# Side-chain swaps in a minibinder against a Corynebacterium DDE-type integrase

The target is a DDE-type integrase/transposase/recombinase from Corynebacterium.

Target sequence, possibly a single domain: EVNELWQIDAFVYRLFDVPHTQVTIYQVVDDASRFDVGSQAFGTPENGTDARITLSGAIDAYGLPQEVLSDNGDAFATYHRGRLSQTERWLASLGVQSSAG

Starting binder sequence: MTYEDFRKDLEVMVDRVEEKTDDEYTKRRARTTKESALEMYVEIVKNNDDEDENEKKILAVLLEALAEIARILRMAQ

Backbone model:
Amino acid sequence: EVNELWQIDAFVYRLFDVPHTQVTIYQVVDDASRFDVGSQAFGTPENGTDARITLSGAIDAYGLPQEVLSDNGDAFATYHRGRLSQTERWLASLGVQSSAG
Amino acid sequence: MTYEDFRKDLEVMVDRVEEKTDDEYTKRRARTTKESALEMYVEIVKNNDDEDENEKKILAVLLEALAEIARILRMAQ
Repeated sequence: EVNELWQIDAFVYRLFDVPHTQVTIYQVVDDASRFDVGSQAFGTPENGTDARITLSGAIDAYGLPQEVLSDNGDAFATYHRGRLSQTERWLASLGVQSSAG
Repeated sequence: MTYEDFRKDLEVMVDRVEEKTDDEYTKRRARTTKESALEMYVEIVKNNDDEDENEKKILAVLLEALAEIARILRMAQ
């Protein structure tokens, strides 16, 4: 069903600018429809803050999903062994389940 | 950021789209996204005397265009 499960992935690209800025692009896709509900690029390495910004934009546009699945990237990594990341806690505060694949 | 480097970043992503699909509509959308961003680059440099603000605006346009082309690439796979 639409808005049941969203998948967020990240991928990295380096610019041709002088410092060769690292860009991380987050893509949030509704699993059932395959529709991209949010995509954003940031000039920073992968991190939870930028993932949350991307997810927040998707939620603002399309409402809350039941669950978000990630690829075990740094955006969702458990920082302190067995403790929820900030992103996982934030999703939980909204009633959204989170999983790492 | 020079125009040439800006264009190269967009061309890398457009080339990836063109390698992944034969669909002419999808390829045209990627190329159009690049061309629109190039026009915005020119307008930013033409209309703004503040080089530091130009750099920020140029980066923002590039990031937005890269995200859109990456979205097109994902849908082509």

Every structure here is computed, and every verdict on binding is a prediction drawn from a modelled interface rather than a measurement.

## Trial 1: Asp9→Tyr

Binder Asp9, on helix 1, lies against target Tyr13, Leu15 and Phe16, and hydrogen-bonds to Tyr13 and the Phe16 backbone. The predicted effect of Asp9→Tyr on binding is strongly negative, so the starting design remains the incumbent. The variant finds no reliable placement, probably because a ring is too bulky this close to the target's backbone.

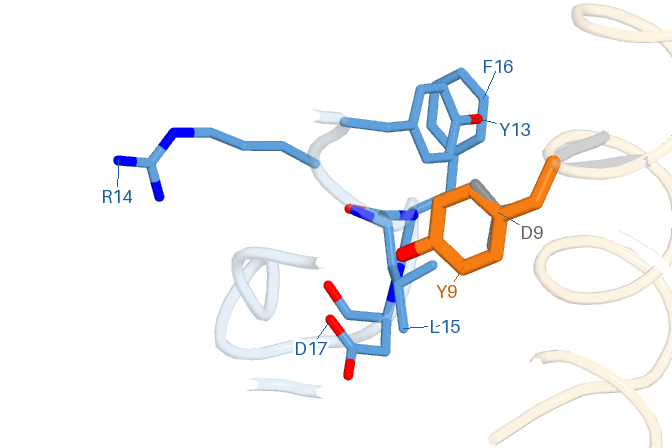
Asp9→Tyr overlaid on the earlier pose, with the old side chain gray, the new one orange, and target residues including Tyr13, Leu15 and Phe16 blue. Throughout, dashed lines are the polar contacts of just the one model drawn; the discussion ignores those that don't recur across predictions.

## Trial 2: Ala70→Leu + Arg71→Phe + Arg74→Ala

On binder helix 3, Ala70 touches target Phe11 and Ile25, and its backbone hydrogen-bonds to Gln27. Arg71 meets target Asp36, while Arg74 forms a salt bridge with target Asp9. Should the binder carry these swaps, its affinity is expected to fall sharply. No dependable complex emerges. Crowding at position 70 and the loss of positive charge facing the aspartates are both plausible causes.

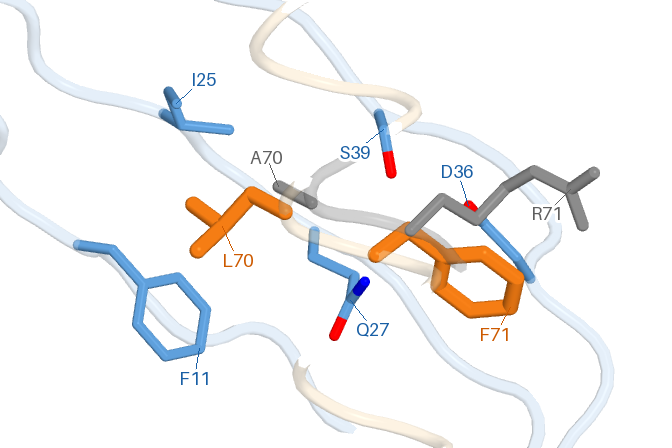
Ala70→Leu and Arg71→Phe with target Phe11, Ile25, Gln27 and Asp36.

## Trial 3: Asp9→Ser

This swap shortens the binder aspartate facing target Tyr13, Leu15 and Phe16. Following Asp9→Ser, the complex shows improved predicted binding, and the variant becomes the incumbent. Ser9 hydrogen-bonds to Tyr13 through its backbone and keeps both the Leu15 contact and the bond to the Phe16 backbone. Binder Met1 and Asp5 now reach target Asp17, and binder Met13 meets target Tyr13. A small, neutral side chain probably preserves hydrogen bonding without burying a charge among hydrophobic groups.

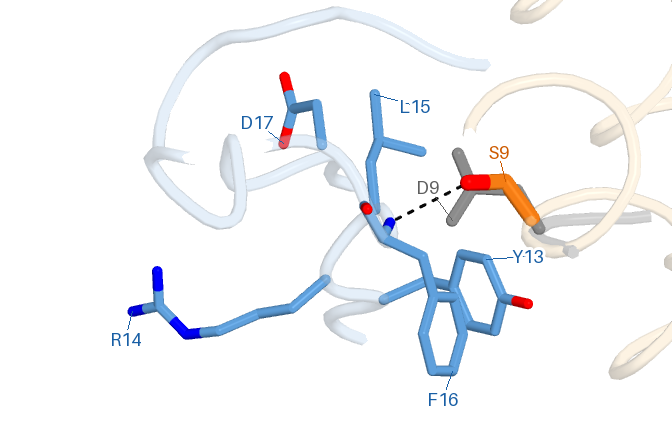
Asp9→Ser beside target Tyr13 through Asp17.

## Trial 4: Met13→Leu

Binder Met13, on helix 1, rests on target Tyr13. With Met13→Leu, the binder is predicted to bind less readily, and the swap is dropped. Leucine touches the same tyrosine, so the contacts do not explain the loss.

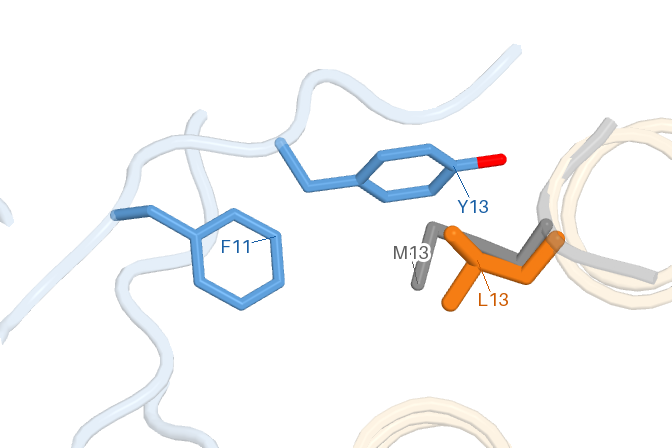
Met13→Leu with target Phe11 and Tyr13.

## Trial 5: Asp5→Ala + Lys57→Arg + Leu59→Met

Binder Asp5, on helix 1, touches target Phe16 and Asp17. On helix 3, Lys57 has no lasting contact and Leu59 only grazes target Leu15. The computed effect on binding is positive, and all three swaps enter the incumbent. Ala5 keeps the Asp17 contact, Met59 settles against Leu15, and Arg57 stays uninvolved. Relief of repulsion between aspartates or better hydrophobic packing could be responsible, but neither is tested alone.

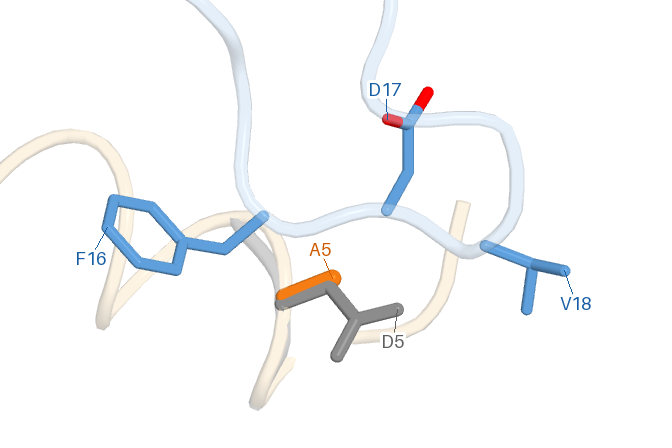
Asp5→Ala with target Phe16, Asp17 and Val18.

## Trial 6: Ser9→Phe + Arg16→Leu + Ala70→Thr

Binder Ser9 bonds to target Tyr13 and Phe16, Arg16 on the same helix leans on that tyrosine, and Ala70 faces target Phe11 and Ile25. Should the binder take these swaps, its predicted affinity drops steeply. No convincing pose remains. Phe9 may crowd the site as tyrosine seemed to, though the other swaps could contribute.

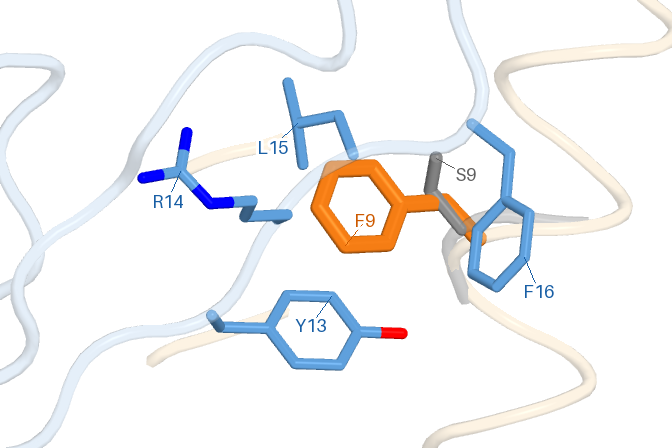
Ser9→Phe overlaid on the earlier pose, beside target Tyr13 through Phe16.

## Trial 7: Ala5→Val + Leu62→Gln + Ala70→Ser

Binder Ala5 touches target Asp17; on helix 3, Leu62 covers target Leu15 and Ala70 meets target Phe11 and Ile25. Following these swaps, modelled binding is severely impaired. The binder's placement becomes uncertain, perhaps because glutamine and serine bring polar groups to nonpolar surfaces.

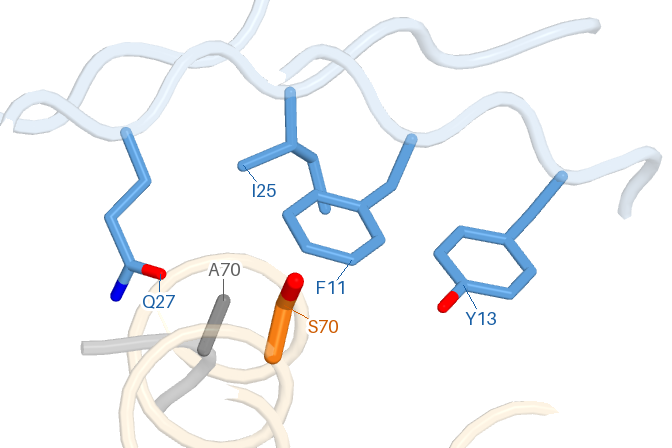
Ala70→Ser with target Phe11, Tyr13, Ile25 and Gln27.

## Trial 8: Met59→Gln + Leu63→Lys

On binder helix 3, Met59 contacts target Leu15, and Leu63 nestles among target Val23, Ala41 and Phe42. With both swapped, the binder is expected to bind less readily. Gln59 merely brushes Leu15, and Lys63 retains only Ala41. Binder Met1 gains contact with Leu15, while Arg74 sits near the like-charged target Arg34. Lost hydrophobic packing is the likeliest cost.

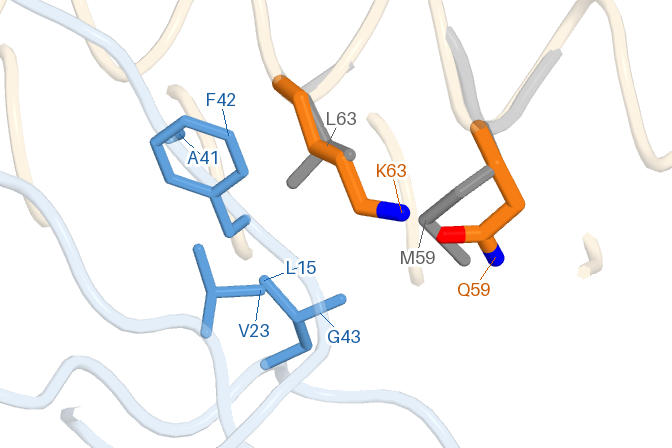
Leu63→Lys and Met59→Gln with target Leu15, Val23, Ala41 and Phe42.

## Trial 9: Ser9→Gly + Leu66→Arg + Ala70→Gly

Binder Ser9 bonds to target Tyr13 and Phe16, Leu66 reaches the same tyrosine from helix 3, and Ala70 touches target Phe11 and Ile25. The predicted effect on binding is heavily negative. The model yields no trustworthy arrangement. Glycines may loosen both helices, and arginine may put charge where a nonpolar group is needed.

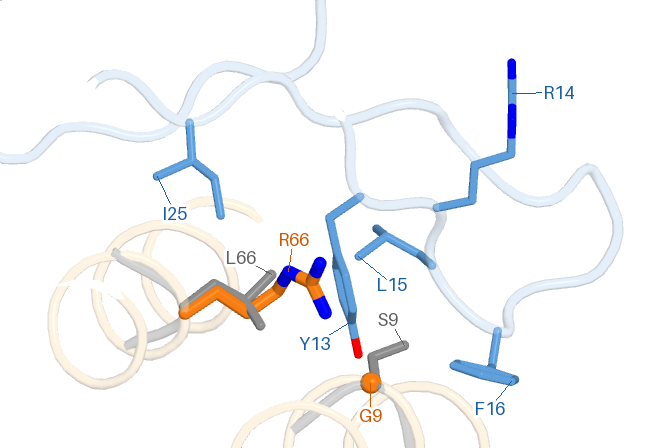
Ser9→Gly and Leu66→Arg overlaid on the earlier pose, with target Tyr13, Leu15, Phe16 and Ile25.

## Trial 10: Met13→Phe + Glu19→Ser + Met40→Gln

Binder Met13 touches target Tyr13, whereas Glu19 on helix 1 and Met40 on helix 2 have no regular partner on the target. Should the binder carry this set, its predicted affinity holds roughly steady, and the incumbent stays. Phe13 spans target Phe11, Tyr13 and Ile25, but binder Ser9 loses target Leu15 and binder Arg16 loses target Tyr13. The gains and losses may cancel.

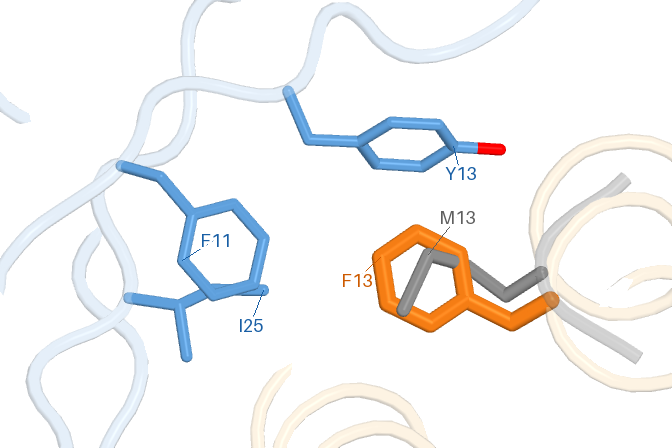
Met13→Phe with target Phe11, Tyr13 and Ile25.

## Trial 11: Leu66→Lys

Binder Leu66 sits against target Tyr13. Following Leu66→Lys, the complex shows greatly impaired predicted binding. This swap alone leaves the binder without a credible pose, suggesting that the hydrophobic surface here cannot accommodate a positive charge. That also fits the arginine in trial 9.

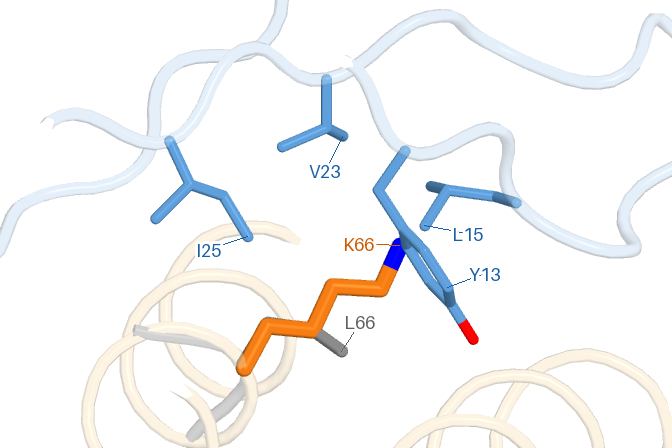
Leu66→Lys overlaid on the earlier pose, with target Tyr13, Leu15, Val23 and Ile25.

## Trial 12: Ser9→Asn + Arg71→Trp + Arg74→Asn

Binder Ser9 bonds to target Tyr13 and Phe16, Arg71 touches target Asp36, and Arg74 pairs with target Asp9. So altered, the binder is predicted to bind far less readily. Its position is unresolved. As in trial 2, both arginines are gone, so lost charge pairing is a candidate, as is the larger residue at position 9.

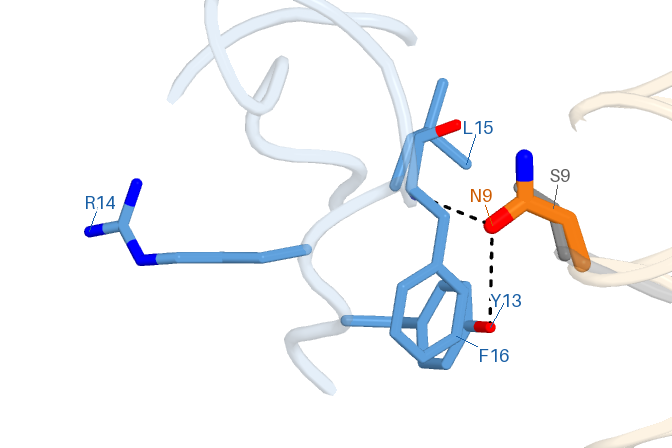
Ser9→Asn beside target Tyr13 through Phe16.

## Trial 13: Val12→Gly + Met13→Phe

On binder helix 1, Val12 touches target Tyr13 and Phe16, and Met13 shares the tyrosine. The modelled effect on binding is positive, and both swaps join the incumbent. Gly12 hardly reaches Tyr13, while Phe13 covers target Phe11, Tyr13 and Ile25 and makes a backbone hydrogen bond to Tyr13. Binder Leu66 gains target Val23, Arg74 hydrogen-bonds to target Gln27, and Ala70 loses target Ile25. Phe13 brought no net gain alongside the other swaps of trial 10, so glycine may give it room to settle, though neither swap is isolated.

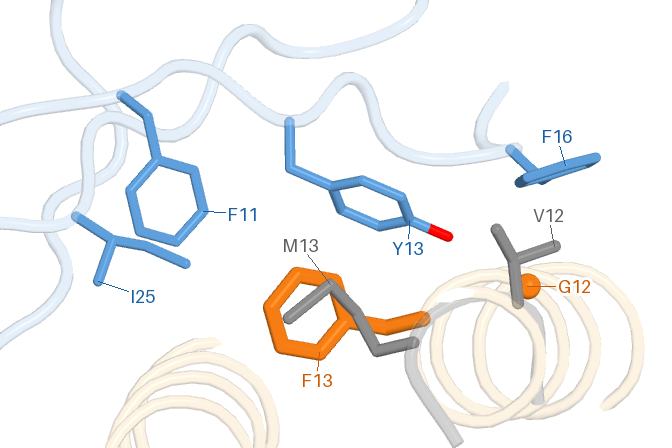
Met13→Phe and Val12→Gly with target Phe11, Tyr13, Phe16 and Ile25.

## Trial 14: Ser9→Ile + Arg71→Asn

Binder Ser9 retains its bonds to target Tyr13 and Phe16, and Arg71 now holds target Asp36 through a salt bridge and a hydrogen bond to its backbone. Should both change, affinity is expected to plunge. No reliable pose appears. Branched isoleucine may crowd position 9, and asparagine cannot replace the salt bridge.

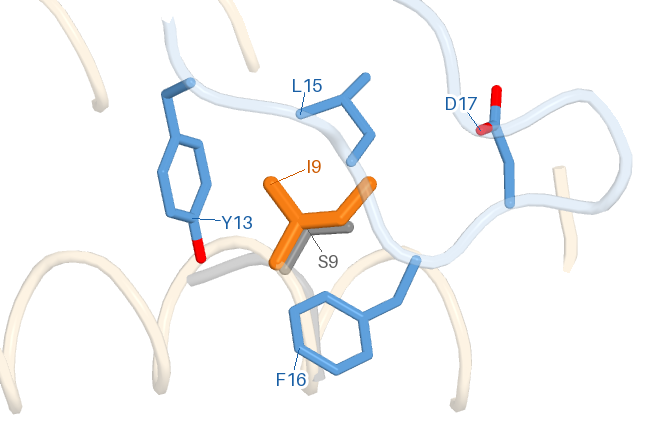
Ser9→Ile overlaid on the earlier pose, with target Tyr13, Leu15, Phe16 and Asp17.

## Trial 15: Met1→Trp + Leu62→Val + Leu66→Arg

Met1, at the binder's N-terminus, touches target Asp17; Leu62 meets target Leu15, and Leu66 spans target Tyr13 and Val23. Following these swaps, computed binding is much weaker. The complex cannot be placed with confidence. Given trial 11, the charge at position 66 is the leading suspect.

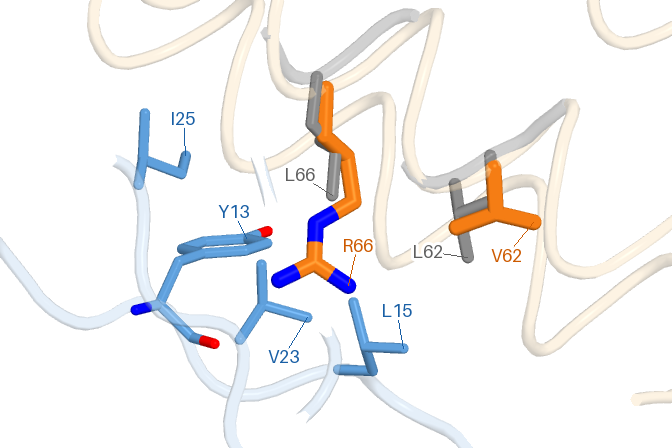
Leu66→Arg and Leu62→Val overlaid on the earlier pose, with target Tyr13, Leu15, Val23 and Ile25.

## Trial 16: Phe13→Ala + Arg74→Phe

Binder Phe13 covers target Phe11, Tyr13 and Ile25. Binder Arg74 bonds to target Gln27, touches Val29 and Asp36, and lies near Arg34. Given these swaps, the binder is predicted to bind less readily. Ala13 keeps only the backbone bond to Tyr13, and Phe74 keeps Val29 and Asp36 but loses the Gln27 bond. Binder Ala70 regains target Ile25 as Leu66 loses target Val23. The missing ring and hydrogen bond probably outweigh any relief of repulsion from Arg34.

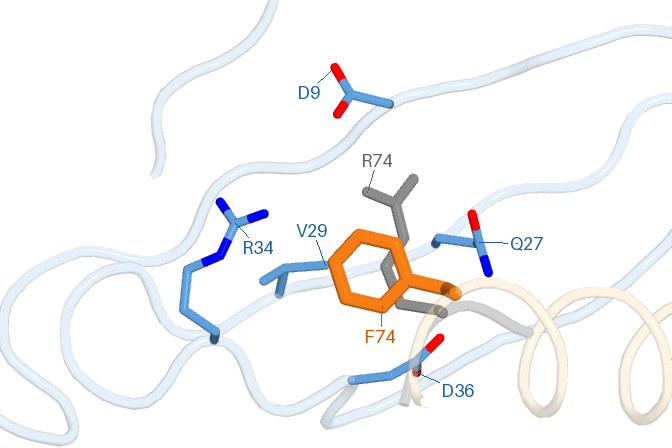
Arg74→Phe with target Asp9, Gln27, Val29, Arg34 and Asp36.

## Trial 17: Lys8→Arg + Leu66→Asn + Arg74→Glu

Binder Lys8, on helix 1, lies along target Phe16; Leu66 touches target Tyr13 and Val23, and Arg74 meets target Gln27, Val29 and Asp36. The predicted effect on binding is sharply negative. No clear docking survives. Asparagine may be too polar for position 66, and glutamate could be repelled by target Asp9 and Asp36.

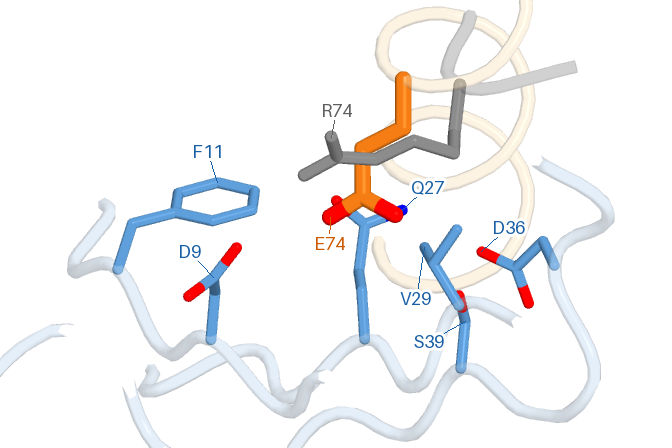
Arg74→Glu overlaid on the earlier pose, with target Asp9, Gln27, Val29 and Asp36.

## Trial 18: Asp52→Glu + Met59→Phe + Glu64→Arg

Of these binder helix 3 residues, only Met59 consistently touches the target, at Leu15. Should the binder carry the set, its computed affinity stays about level, and the incumbent is kept. Phe59 exchanges Leu15 for target Thr21 and Gly43, apparently an even trade, while Glu52 and Arg64 remain unengaged.

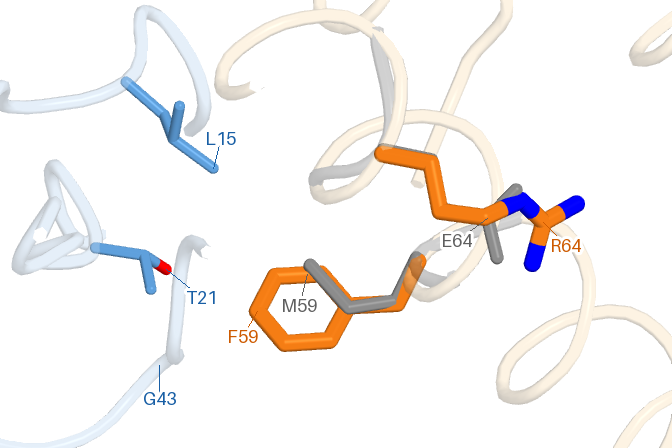
Met59→Phe and Glu64→Arg with target Leu15, Thr21 and Gly43.

## Trial 19: Arg16→Tyr

Binder Arg16 leans on target Tyr13. With Arg16→Tyr, the binder is predicted to bind much as before, and the swap is not adopted. Tyr16 makes no persistent contact, suggesting that the arginine's contact contributes little.

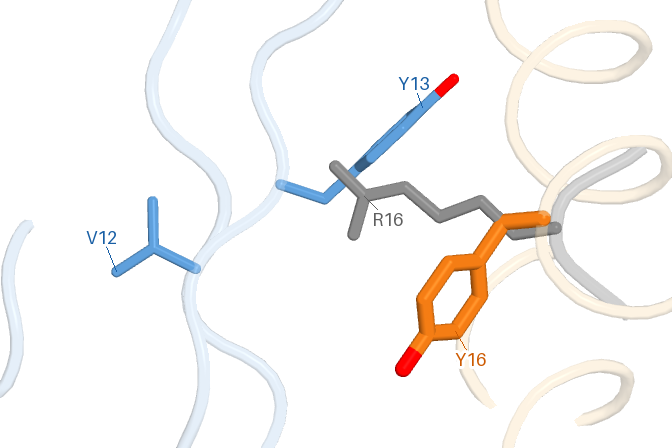
Arg16→Tyr with target Val12 and Tyr13.

## The final design and what the target wants

The best design is the incumbent from trial 13, predicted to bind far better than the start. It carries Asp5→Ala + Asp9→Ser + Val12→Gly + Met13→Phe + Lys57→Arg + Leu59→Met.

Final sequence: MTYEAFRKSLEGFVDRVEEKTDDEYTKRRARTTKESALEMYVEIVKNNDDEDENEKRIMAVLLEALAEIARILRMAQ

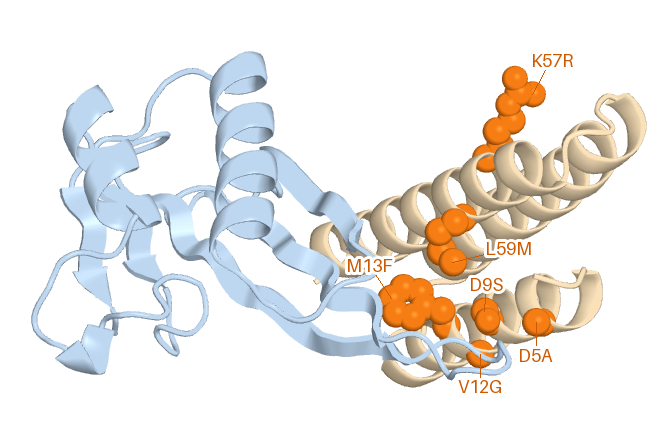
The final complex, with the target pale blue, the binder pale orange, and side chains that differ from the start as orange spheres.

In the confidently modelled final interface, binder helices 1 and 3 cover a largely hydrophobic surface of target strands and loops. On helix 1, the predictions favor a small, neutral hydrogen-bonding residue at position 9, beside target Tyr13, Leu15 and Phe16. Serine there is the only gain traced to a single swap. They also favor Phe13 over target Phe11, Tyr13 and Ile25 when paired with Gly12. Ala5 beside target Asp17 and Met59 on target Leu15 are supported only as part of a group.

On helix 3, the predictions favor nonpolar side chains at 62, 63 and 66, with the clearest evidence for Leu66. They also favor keeping Ala70 small and nonpolar and retaining Arg71 and Arg74 near target Asp36 and Gln27, although these positions change only in combinations.

The predictions argue most directly against a bulky ring at binder position 9, positive charge at 66 and leucine at 13. Less directly, they argue against polar groups along the hydrophobic face of helix 3.